# Designing a minibinder against a DUF3231 family protein

The surface this binder covers combines a loop bearing neighboring tryptophan and phenylalanine side chains with a helical face where basic residues lie among nonpolar ones. It belongs to a DUF3231 family protein from Bacillales, and the sequence shown may be one domain of it.

Target sequence: METEHNIRLTSSELASLWAGYMNNSMSYCVLKYFKEKTQDTEIKPILEFAIEITEIMIKDIKVIYEKENHAIPVGFSEKEDLNLNAPALYSDTFHLNFVHNMARHGMTSYGASFSGCARNDVLELFSKAIDLTRQLYNKSLNVLLEKGLYSRSASIPIPDKVEFIEKQGYLTGWFGERRPMNALEIMHLYNNMQRNAIGKALLLGFGQTAGLQEVRNYMVRGANIASKVVEFMAQILNQENLSQTSTLDSDVLKSTTPPFSDKLMMFQVTMLSGMSLGYYGVALGTVSRRDLGAKFMRITLEAVQYAEDGANILIEHGWMEKSPSSIDNIEIAKLNRKQ

Starting binder, 94 residues: HFDFEGFDLNDNPPNLLTQAMLFADMVQDYMDERERNGKPEDDAEQVAQVERAFKRFDRALSRLEASGDDSASVKEAIVLRALLRKALNELKAS

Predicted starting complex, target first:
């Protein structure tokens, strides 16, 4: 009888499973609270579906972890990190915009996870995640459209001929005359503006409710950073007479009672910061106007500093759960040399 | 309010261009804020900082020009210097 071969998880597979578990355990708590406080009968089923996705992902990742004798991460739990009795902190409209944005990011994130994996059970897990997240995107989009709440980027003329750029002046845009933005540039400005508008509102609510003053101050600082991004993106679009997104500030309600632990709020901000850095990086590689490139560079530098400060807060409070890590052979050698 | 003096405006052409681009973006933000909200109370000090940073940029770029550097970075930095000088003159005139 042949022995069944054990195919080991790669570092990329371990990273994707761990990130998936951490993010889905957090999102379960957030979505459960949002659903509890949602009154709208068209939005609540979207949140129910989103919760089901997080439950499937947590369960399926645990199956793989058990097969590997991997320690189950602590992550986030309803008992430790959620207060369902807290009053509503956000409007039903905000909940819908949040879950739609979650689906948008999830399609990108799970696509990256899938394409880094090779073991069949891991591939099937992330293939299912992509499909479910795409369904969540479509369902939330349809409700946004039915309610007239979907923000559209600008319409621009449809090209009736193919042209090639012949002059390097296309790349400049400083202080003076600027060429109109192309569709790729508009897409990056608008998408980053919209994401930061959602993030600003989320962080205003976190700033009202976090238990520790240090965490409240960090959340208010993050809301101000997001506000600056929204404001300068809106200004660039306005200079070109292009549509802007609405702010979500009025969708933050007056409660000061925390619905989530400070640990959860800090991890949510960490995820938002990492997501933003990724999207800013794509924008930097895509925009042709150098003034837009410089703008994204400065935004990125501030976001990196903000993320580093957030990591320090997590470490200070013992909230940074250690992800799977390589072996420190030099440290092992030092310990062995006690002889 | 803005920290115009935090840029590493050295003689390395790709770095100099990158830092000058970051500086130029900050100057644009300050000019836009002045247009929207009027002069802040610290306007004179802010404009003085812009001028000091511009002089550091100009000196570094001038050294590269004097050495005969005709790289793409230096050529673009020369264009940016002219635009920054115009922006600085505008800030000082108002």
């Amino acid at each position: 009888m042949e022995t069944e071969h054990n195919i080991r998880l790669t570092s990329s597979e371990l990273a994707s499973l761990w990130a998936g578990y951490m993010n889905n355990s957090m999102s379960y708590c957030v979505l459960k609270y949002f659903k509890e406080k949602t009154q709208d009968t068209e939005i609540k089923p979207i949140l129910e579906f989103a919760i089901e996705i997080t439950e499937i992902m947590i369960k399926d990742i645990k199956v793989i972890y058990e097969k590997e004798n991997h320690a189950i991460p602590v992550g986030f739990s309803e008992k430790e990190d959620l207060n369902l009795n807290a009053p509503a902190l956000y409007s039903d409209t905000f909940h819908l915009n949040f879950v739609h944005n979650m689906a948008r990011h999830g399609m990108t994130s799970y696509g990256a996870s899938f394409s880094g994996c090779a073991r069949n059970d891991v591939l099937e897990l992330f293939s299912k995640a992509i499909d479910l997240t795409r369904q969540l995107y479509n369902k939330s989009l349809n409700v946004l459209l039915e309610k007239g709440l979907y923000s559209r980027s600008a319409s621009i003329p449809i090209p009736d001929k193919v042209e090639f750029i012949e002059k390097q002046g296309y790349l400049t845009g400083w202080f003076g005359e600027r060429r109109p933005m192309n569709a790729l540039e508009i897409m990056h400005l608008y998408n980053n503006m919209q994401r930061n508008a959602i993030g600003k509102a989320l962080l205003l609510g976190f700033g009202q409710t976090a238990g520790l003053q240090e965490v409240r101050n960090y959340m208010v600082r993050g809301a101000n950073i997001a506000s600056k991004v929204v404001e300068f993106m809106a200004q660039i679009l306005n200079q070109e007479n292009l549509s802007q997104t609405s702010t979500l500030d009025s969708d933050v309600l007056k409660s000061t009672t925390p619905p989530f632990s400070d640990k959860l709020m800090m991890f949510q901000v960490t995820m938002l910061s990492g997501m933003s850095l990724g999207y800013y990086g794509v924008a930097l590689g895509t925009v042709s106007r150098r003034d837009l490139g410089a703008k994204f560079m400065r935004i990125t530098l501030e976001a990196v500093q903000y993320a580093e400060d957030g990591a320090n807060i997590l470490i200070e409070h013992g909230w940074m759960e250690k992800s799977p890590s390589s072996i420190d052979n030099i440290e092992i050698a030092k310990l062995n040399r006690k002889q | 309010h803005f920290d115009f003096e935090g840029f590493d405006l050295n003689d390395n052409p790709p770095n100099l261009l990158t830092q000058a681009m970051l500086f130029a973006d900050m100057v644009q933000d300050y000019m836009d804020e002045r247009e929207r909200n009027g002069k802040p109370e610290d306007d004179a000090e802010q404009v003085a900082q812009v001028e000091r940073a511009f002089k550091r940029f100009d000196r570094a770029l001038s050294r590269l020009e004097a050495s005969g550097d005709d790289s793409a970075s230096v050529k673009e930095a020369i264009v940016l210097r002219a635009l920054l000088r115009k922006a600085l003159n505008e800030l000082k005139a108002s």

The binder meets the target through helices 1 and 3. All structures here, and all verdicts on whether binding improves, worsens or holds, are computed rather than measured. Each variant is made from the best design so far, the incumbent, and compared with it.

## 1. E76L and L80W

In binder helix 3, E76 rests against the target's R290 and L80 against its W174. What happens with E76L and L80W together?

Result: The variant underperforms badly in silico, and the model cannot place it reliably. Lost charge pairing near R290 or crowding at W174 could be responsible.

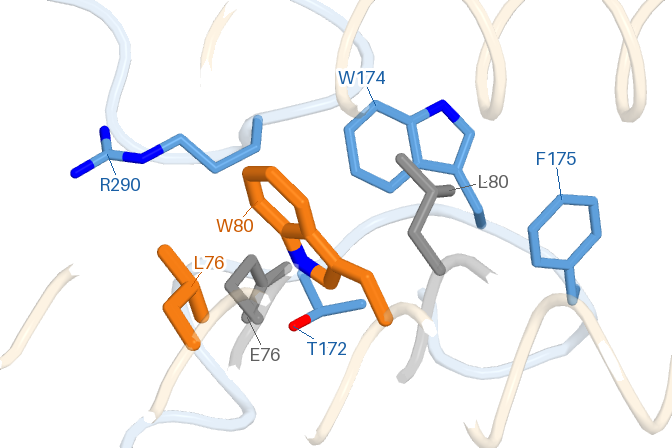
E76L and L80W near target T172, W174, F175 and R290, with old side chains gray, new ones orange and target residues blue. Each close-up shows one of several predicted models, with close polar atoms joined by dashes; the description keeps to bonds found in a majority of the models.

## 2. R36T

R36, in binder helix 1, hydrogen-bonds to target Q235. How does the shorter side chain of R36T fare?

Result: The predicted effect is about neutral, and the incumbent stays. T36 makes no lasting contact, and binder D32 also loses its hydrogen bond to Q235, suggesting that these bonds contribute little.

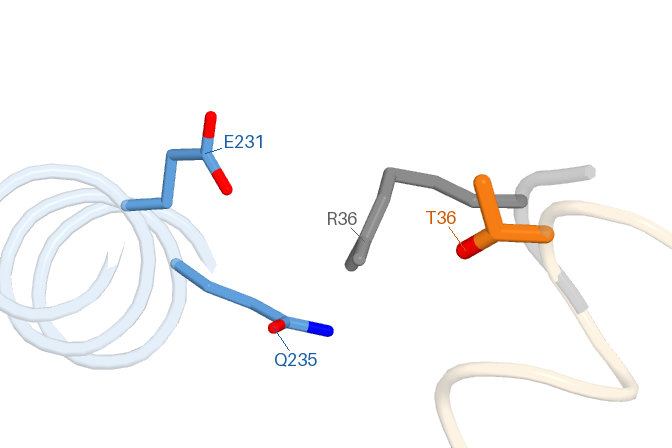
R36T beside target E231 and Q235.

## 3. D29H and L80K

Binder D29, in helix 1, forms salt bridges with target K295 and R298, while L80 touches target W174. What follows from D29H with L80K?

Result: The calculation strongly disfavors the pair and finds no dependable binding arrangement. Removing an acid from a basic patch and putting a charge into a nonpolar contact are both plausible costs.

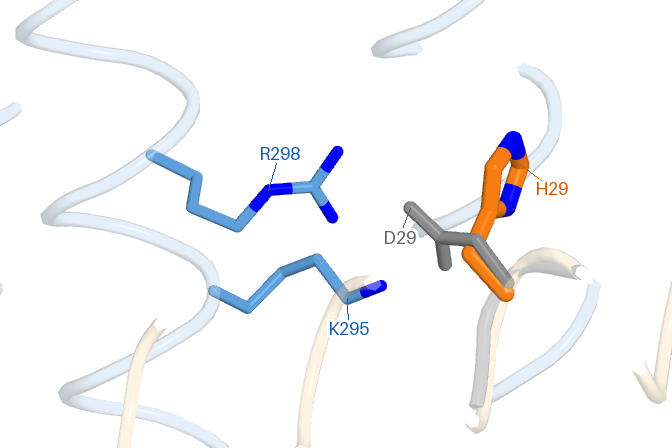
D29H, laid onto the earlier design's pose, near target K295 and R298.

## 4. E76F

Binder E76 lies against target R290. What does an aromatic ring, E76F, do there?

Result: The replacement is expected to hurt. F76 touches target W174 as well as R290, but binder M21 trades target A294 and M297 for R290, and binder L22 loses target L301. The added contact seems to come at the expense of helix 1's fit.

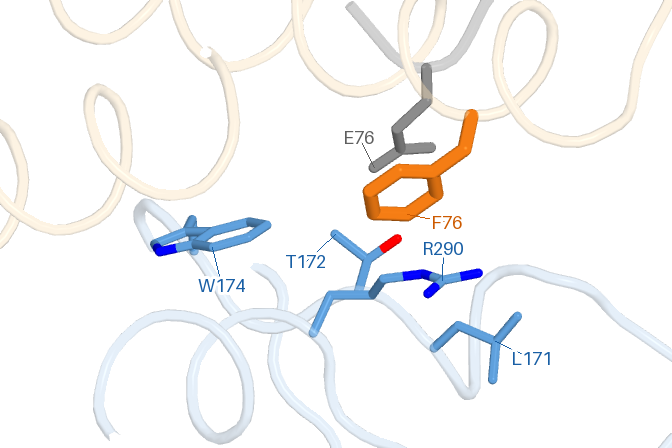
E76F among target L171, T172, W174 and R290.

## 5. M21L and L22F

In helix 1, binder M21 nestles among target W174, A294 and M297, and binder L22 meets target M297, R298 and L301. How do M21L and L22F, both still hydrophobic, compare?

Result: The predicted effect is negative, and the binder's position becomes uncertain. Shape may matter here as well as hydrophobicity, though either replacement could be the cause.

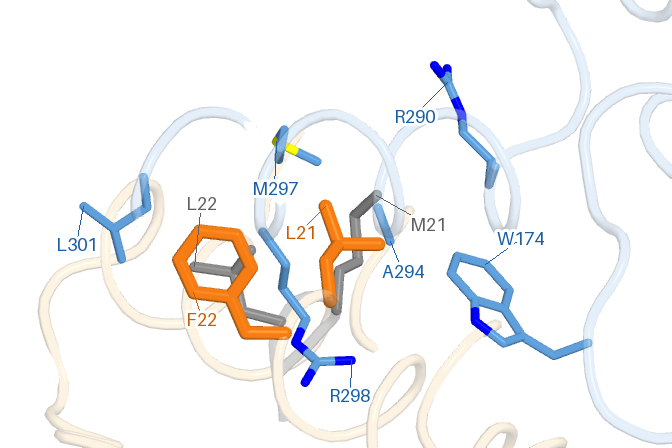
M21L and L22F with target W174, A294, M297, R298 and L301.

## 6. L83I

Binder L83, in helix 3, leans on the target loop's W174 and F175. Does its isomer, in L83I, change anything?

Result: The calculation sees little difference, so leucine stays. I83 touches the same rings, which probably explains the tie.

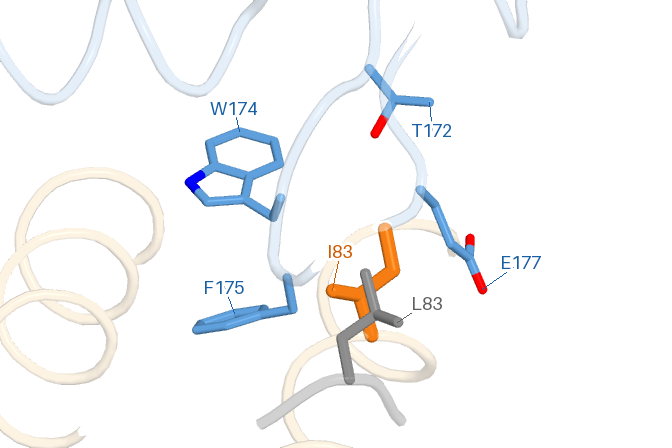
L83I beside target T172, W174, F175 and E177.

## 7. D25N and M31L

In helix 1, binder D25 touches target A294 and forms salt bridges with K295 and R298, while binder M31 contacts target F175. What is the effect of D25N plus M31L?

Result: By the model, this variant is less likely to bind, and its placement is unresolved. Neutralizing D25 is a plausible cause, but M31L may contribute.

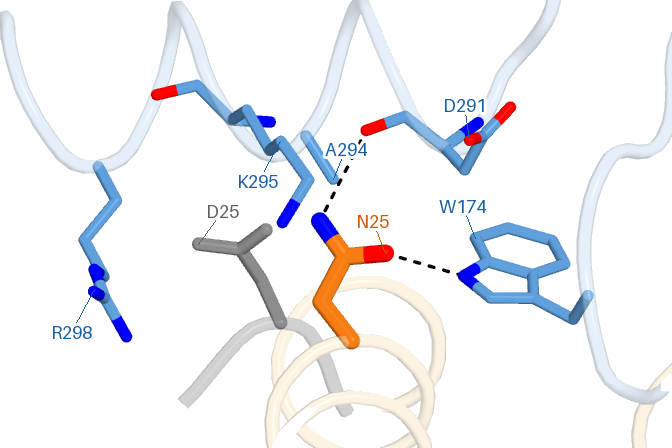
D25N near target W174, D291, A294, K295 and R298.

## 8. D25E

D25E keeps the charge with which binder D25 engages target K295 and R298, and adds one methylene group. Are the acids interchangeable?

Result: Glutamate underperforms in silico, with no trustworthy pose to inspect. Charge alone is apparently insufficient, and aspartate's shorter reach may suit the space better.

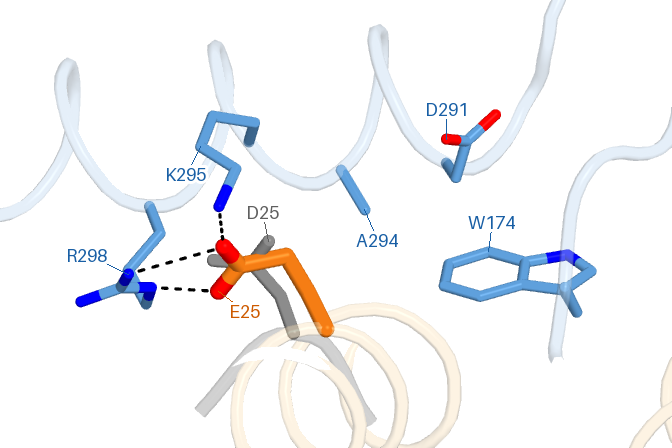
D25E near target W174, D291, A294, K295 and R298.

## 9. M26W and D32T

On helix 1, binder M26 lies against target R298, and binder D32 hydrogen-bonds to target Q235. What comes of M26W with D32T?

Result: Predicted binding is essentially unchanged, and neither replacement is kept. W26 still meets R298, and binder M21 gains contact with target R290. T32 only grazes Q235, and binder R36 loses its hydrogen bond there, again suggesting that bonds to Q235 are dispensable.

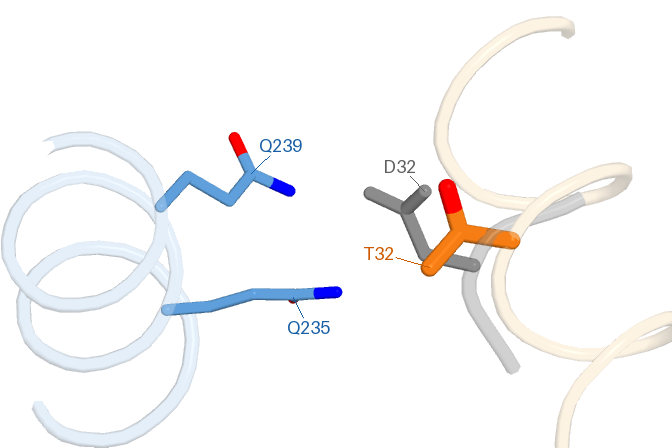
D32T beside target Q235 and Q239.

## 10. D25E and V27E

Binder D25 pairs with target K295 and R298, and nearby V27 touches target F175. How does D25E behave alongside V27E?

Result: The predicted effect is strongly negative, and no clear binding mode emerges. The loss exceeds that of D25E alone, so V27E probably adds a penalty by placing a carboxylate against a nonpolar ring.

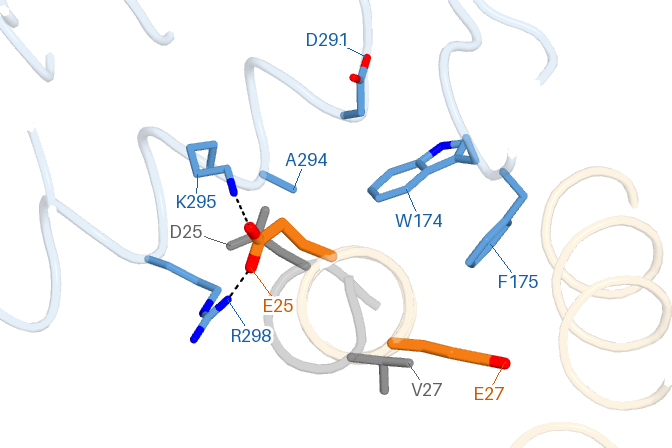
D25E and V27E with target W174, F175, K295 and R298.

## 11. A24R and L83Y

From their separate helices, binder A24 and L83 both contact target W174 and F175. What do the larger side chains of A24R and L83Y bring?

Result: The pair is expected to hurt greatly, and the model cannot settle on a pose. Arginine may not fit in alanine's space, although tyrosine could also crowd the loop.

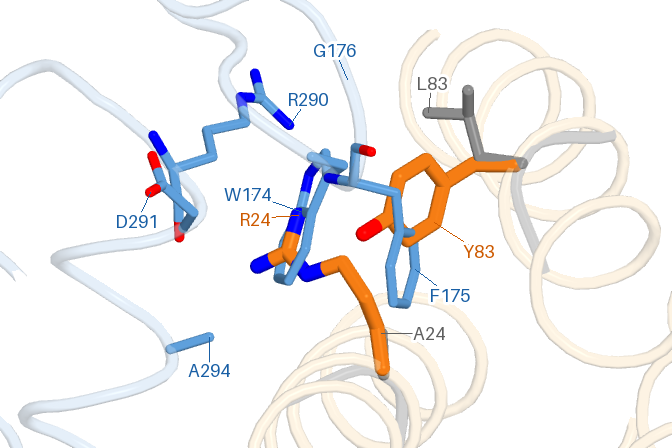
A24R and L83Y, laid onto the earlier design's pose, near target W174, F175, R290 and D291.

## 12. Q28N and E76K

Binder Q28, in helix 1, touches target F175 and hydrogen-bonds to target R178, while binder E76 adjoins target R290. How does Q28N with E76K fare?

Result: The calculation disfavors this variant and leaves its contacts uncertain. Lysine may repel R290, consistent with the losses in the other variants lacking E76, but shortening Q28 may also matter.

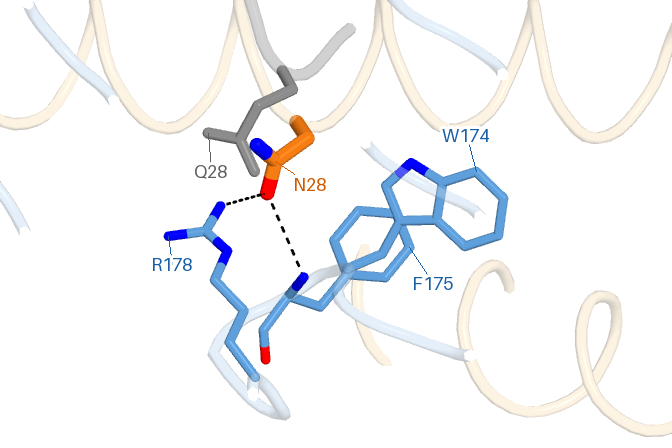
Q28N beside target W174, F175 and R178.

## 13. L83H

L83H puts a polar ring where binder L83 meets target W174 and F175. What does the model make of it?

Result: The variant outperforms the starting design in silico and becomes the incumbent. H83 retains contact with those rings and also reaches target E177. Histidine probably suits this border between aromatic and acidic residues by offering polar groups that leucine and isoleucine lack.

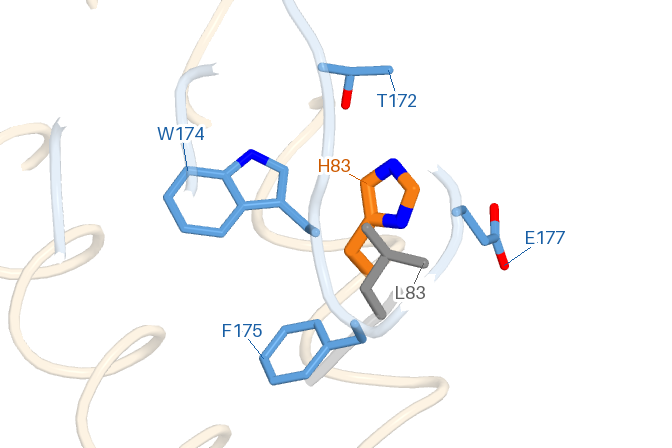
L83H beside target T172, W174, F175 and E177.

## 14. M26D and R36A

Binder M26 rests on target R298, and binder R36 hydrogen-bonds to target Q235. What happens with M26D and R36A?

Result: By the model, the variant is far less likely to bind. A36 has no stable contact. D26 forms a salt bridge with R298, binder L22 gains a backbone hydrogen bond to it, and binder Q28 reaches target W174. However, binder M21, L22 and D25 lose their packing against target A294, L301 and R298, respectively. Since R36T is tolerated, M26D is the likelier cause, perhaps by disturbing the fit around R298, but it is not tested alone.

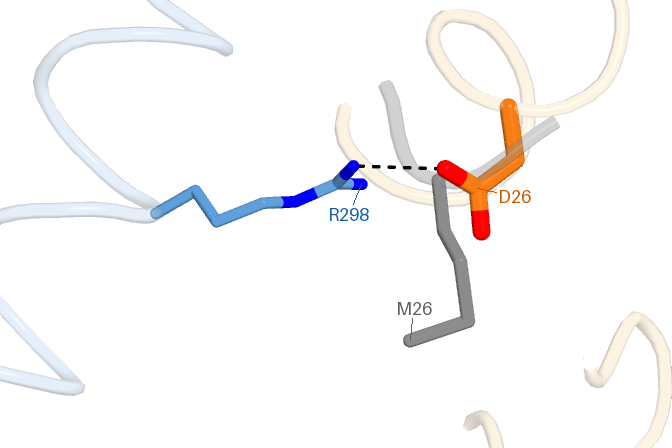
M26D beside target R298.

## 15. L84F and K86R

In the incumbent's helix 3, L84 touches target F175 and K86 forms a salt bridge with target E177. What do L84F and K86R do together?

Result: The predicted effect is positive, and both join H83 in the incumbent. F84 and R86 keep the same partners, while H83 loses contact with F175. The contacts do not explain the gain, though ring packing or arginine's broader charged group might contribute.

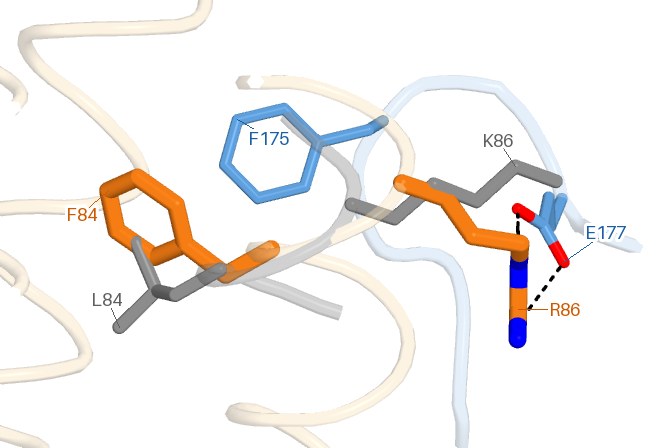
L84F and K86R with target F175 and E177.

## 16. V79E and E90R

Also in helix 3, binder V79 only brushes target T172, and binder E90 has no consistent partner. How do V79E and E90R fare?

Result: The calculation favors the pair, and both are kept. E79 forms a salt bridge with target R290, and R90 hydrogen-bonds to the backbone of target F175. Either or both may help by extending the interface at its rim.

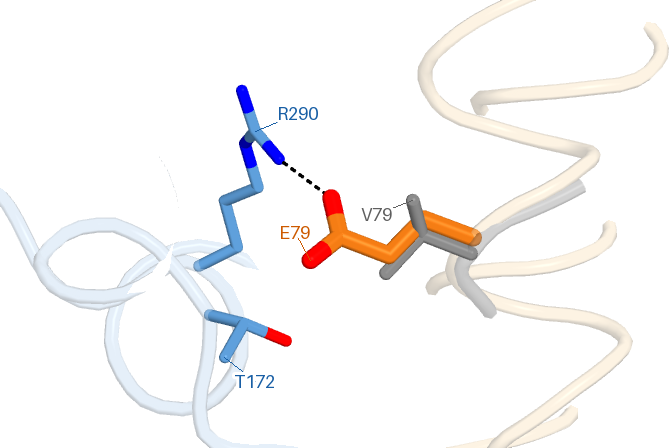
V79E near target T172 and R290.

## The best design and what the target wants

Variant 16 is the best overall. It carries V79E, L83H, L84F, K86R and E90R, far outperforms the starting design in silico, and has a confidently predicted interface.

Final sequence: HFDFEGFDLNDNPPNLLTQAMLFADMVQDYMDERERNGKPEDDAEQVAQVERAFKRFDRALSRLEASGDDSASVKEAIELRAHFRRALNRLKAS

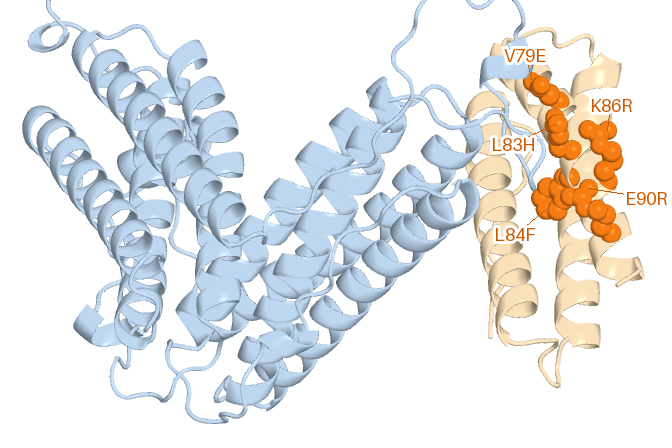
The whole final complex, with the target pale blue, the binder pale orange and side chains that differ from the start as orange spheres.

Against the target's helical face, the predictions favor keeping binder helix 1 as it starts. Nonpolar M21 and L22 cover target A294, M297 and L301, while acidic D25 and D29 pair with target K295 and R298. Binder positions 32 and 36 appear more forgiving.

Around target W174 and F175, they favor a mostly nonpolar pocket, built from binder A24, V27, Q28, M31, L80, F84 and A87. At its rim they favor matched polar groups: binder E76 and E79 for target R290, H83 hydrogen-bonding to target T172 and E177, R86 pairing with E177, and R90 reaching the loop backbone.

The calculations argue against lengthening binder D25 or putting phenylalanine at 76. More tentatively, because the evidence comes from paired replacements, they disfavor removing the acids at 25 and 29, reshaping 21 and 22, adding charge or bulk at 24 and 80, and placing acids at 26 or 27. A new contact is not expected to help if it costs the packing already in place.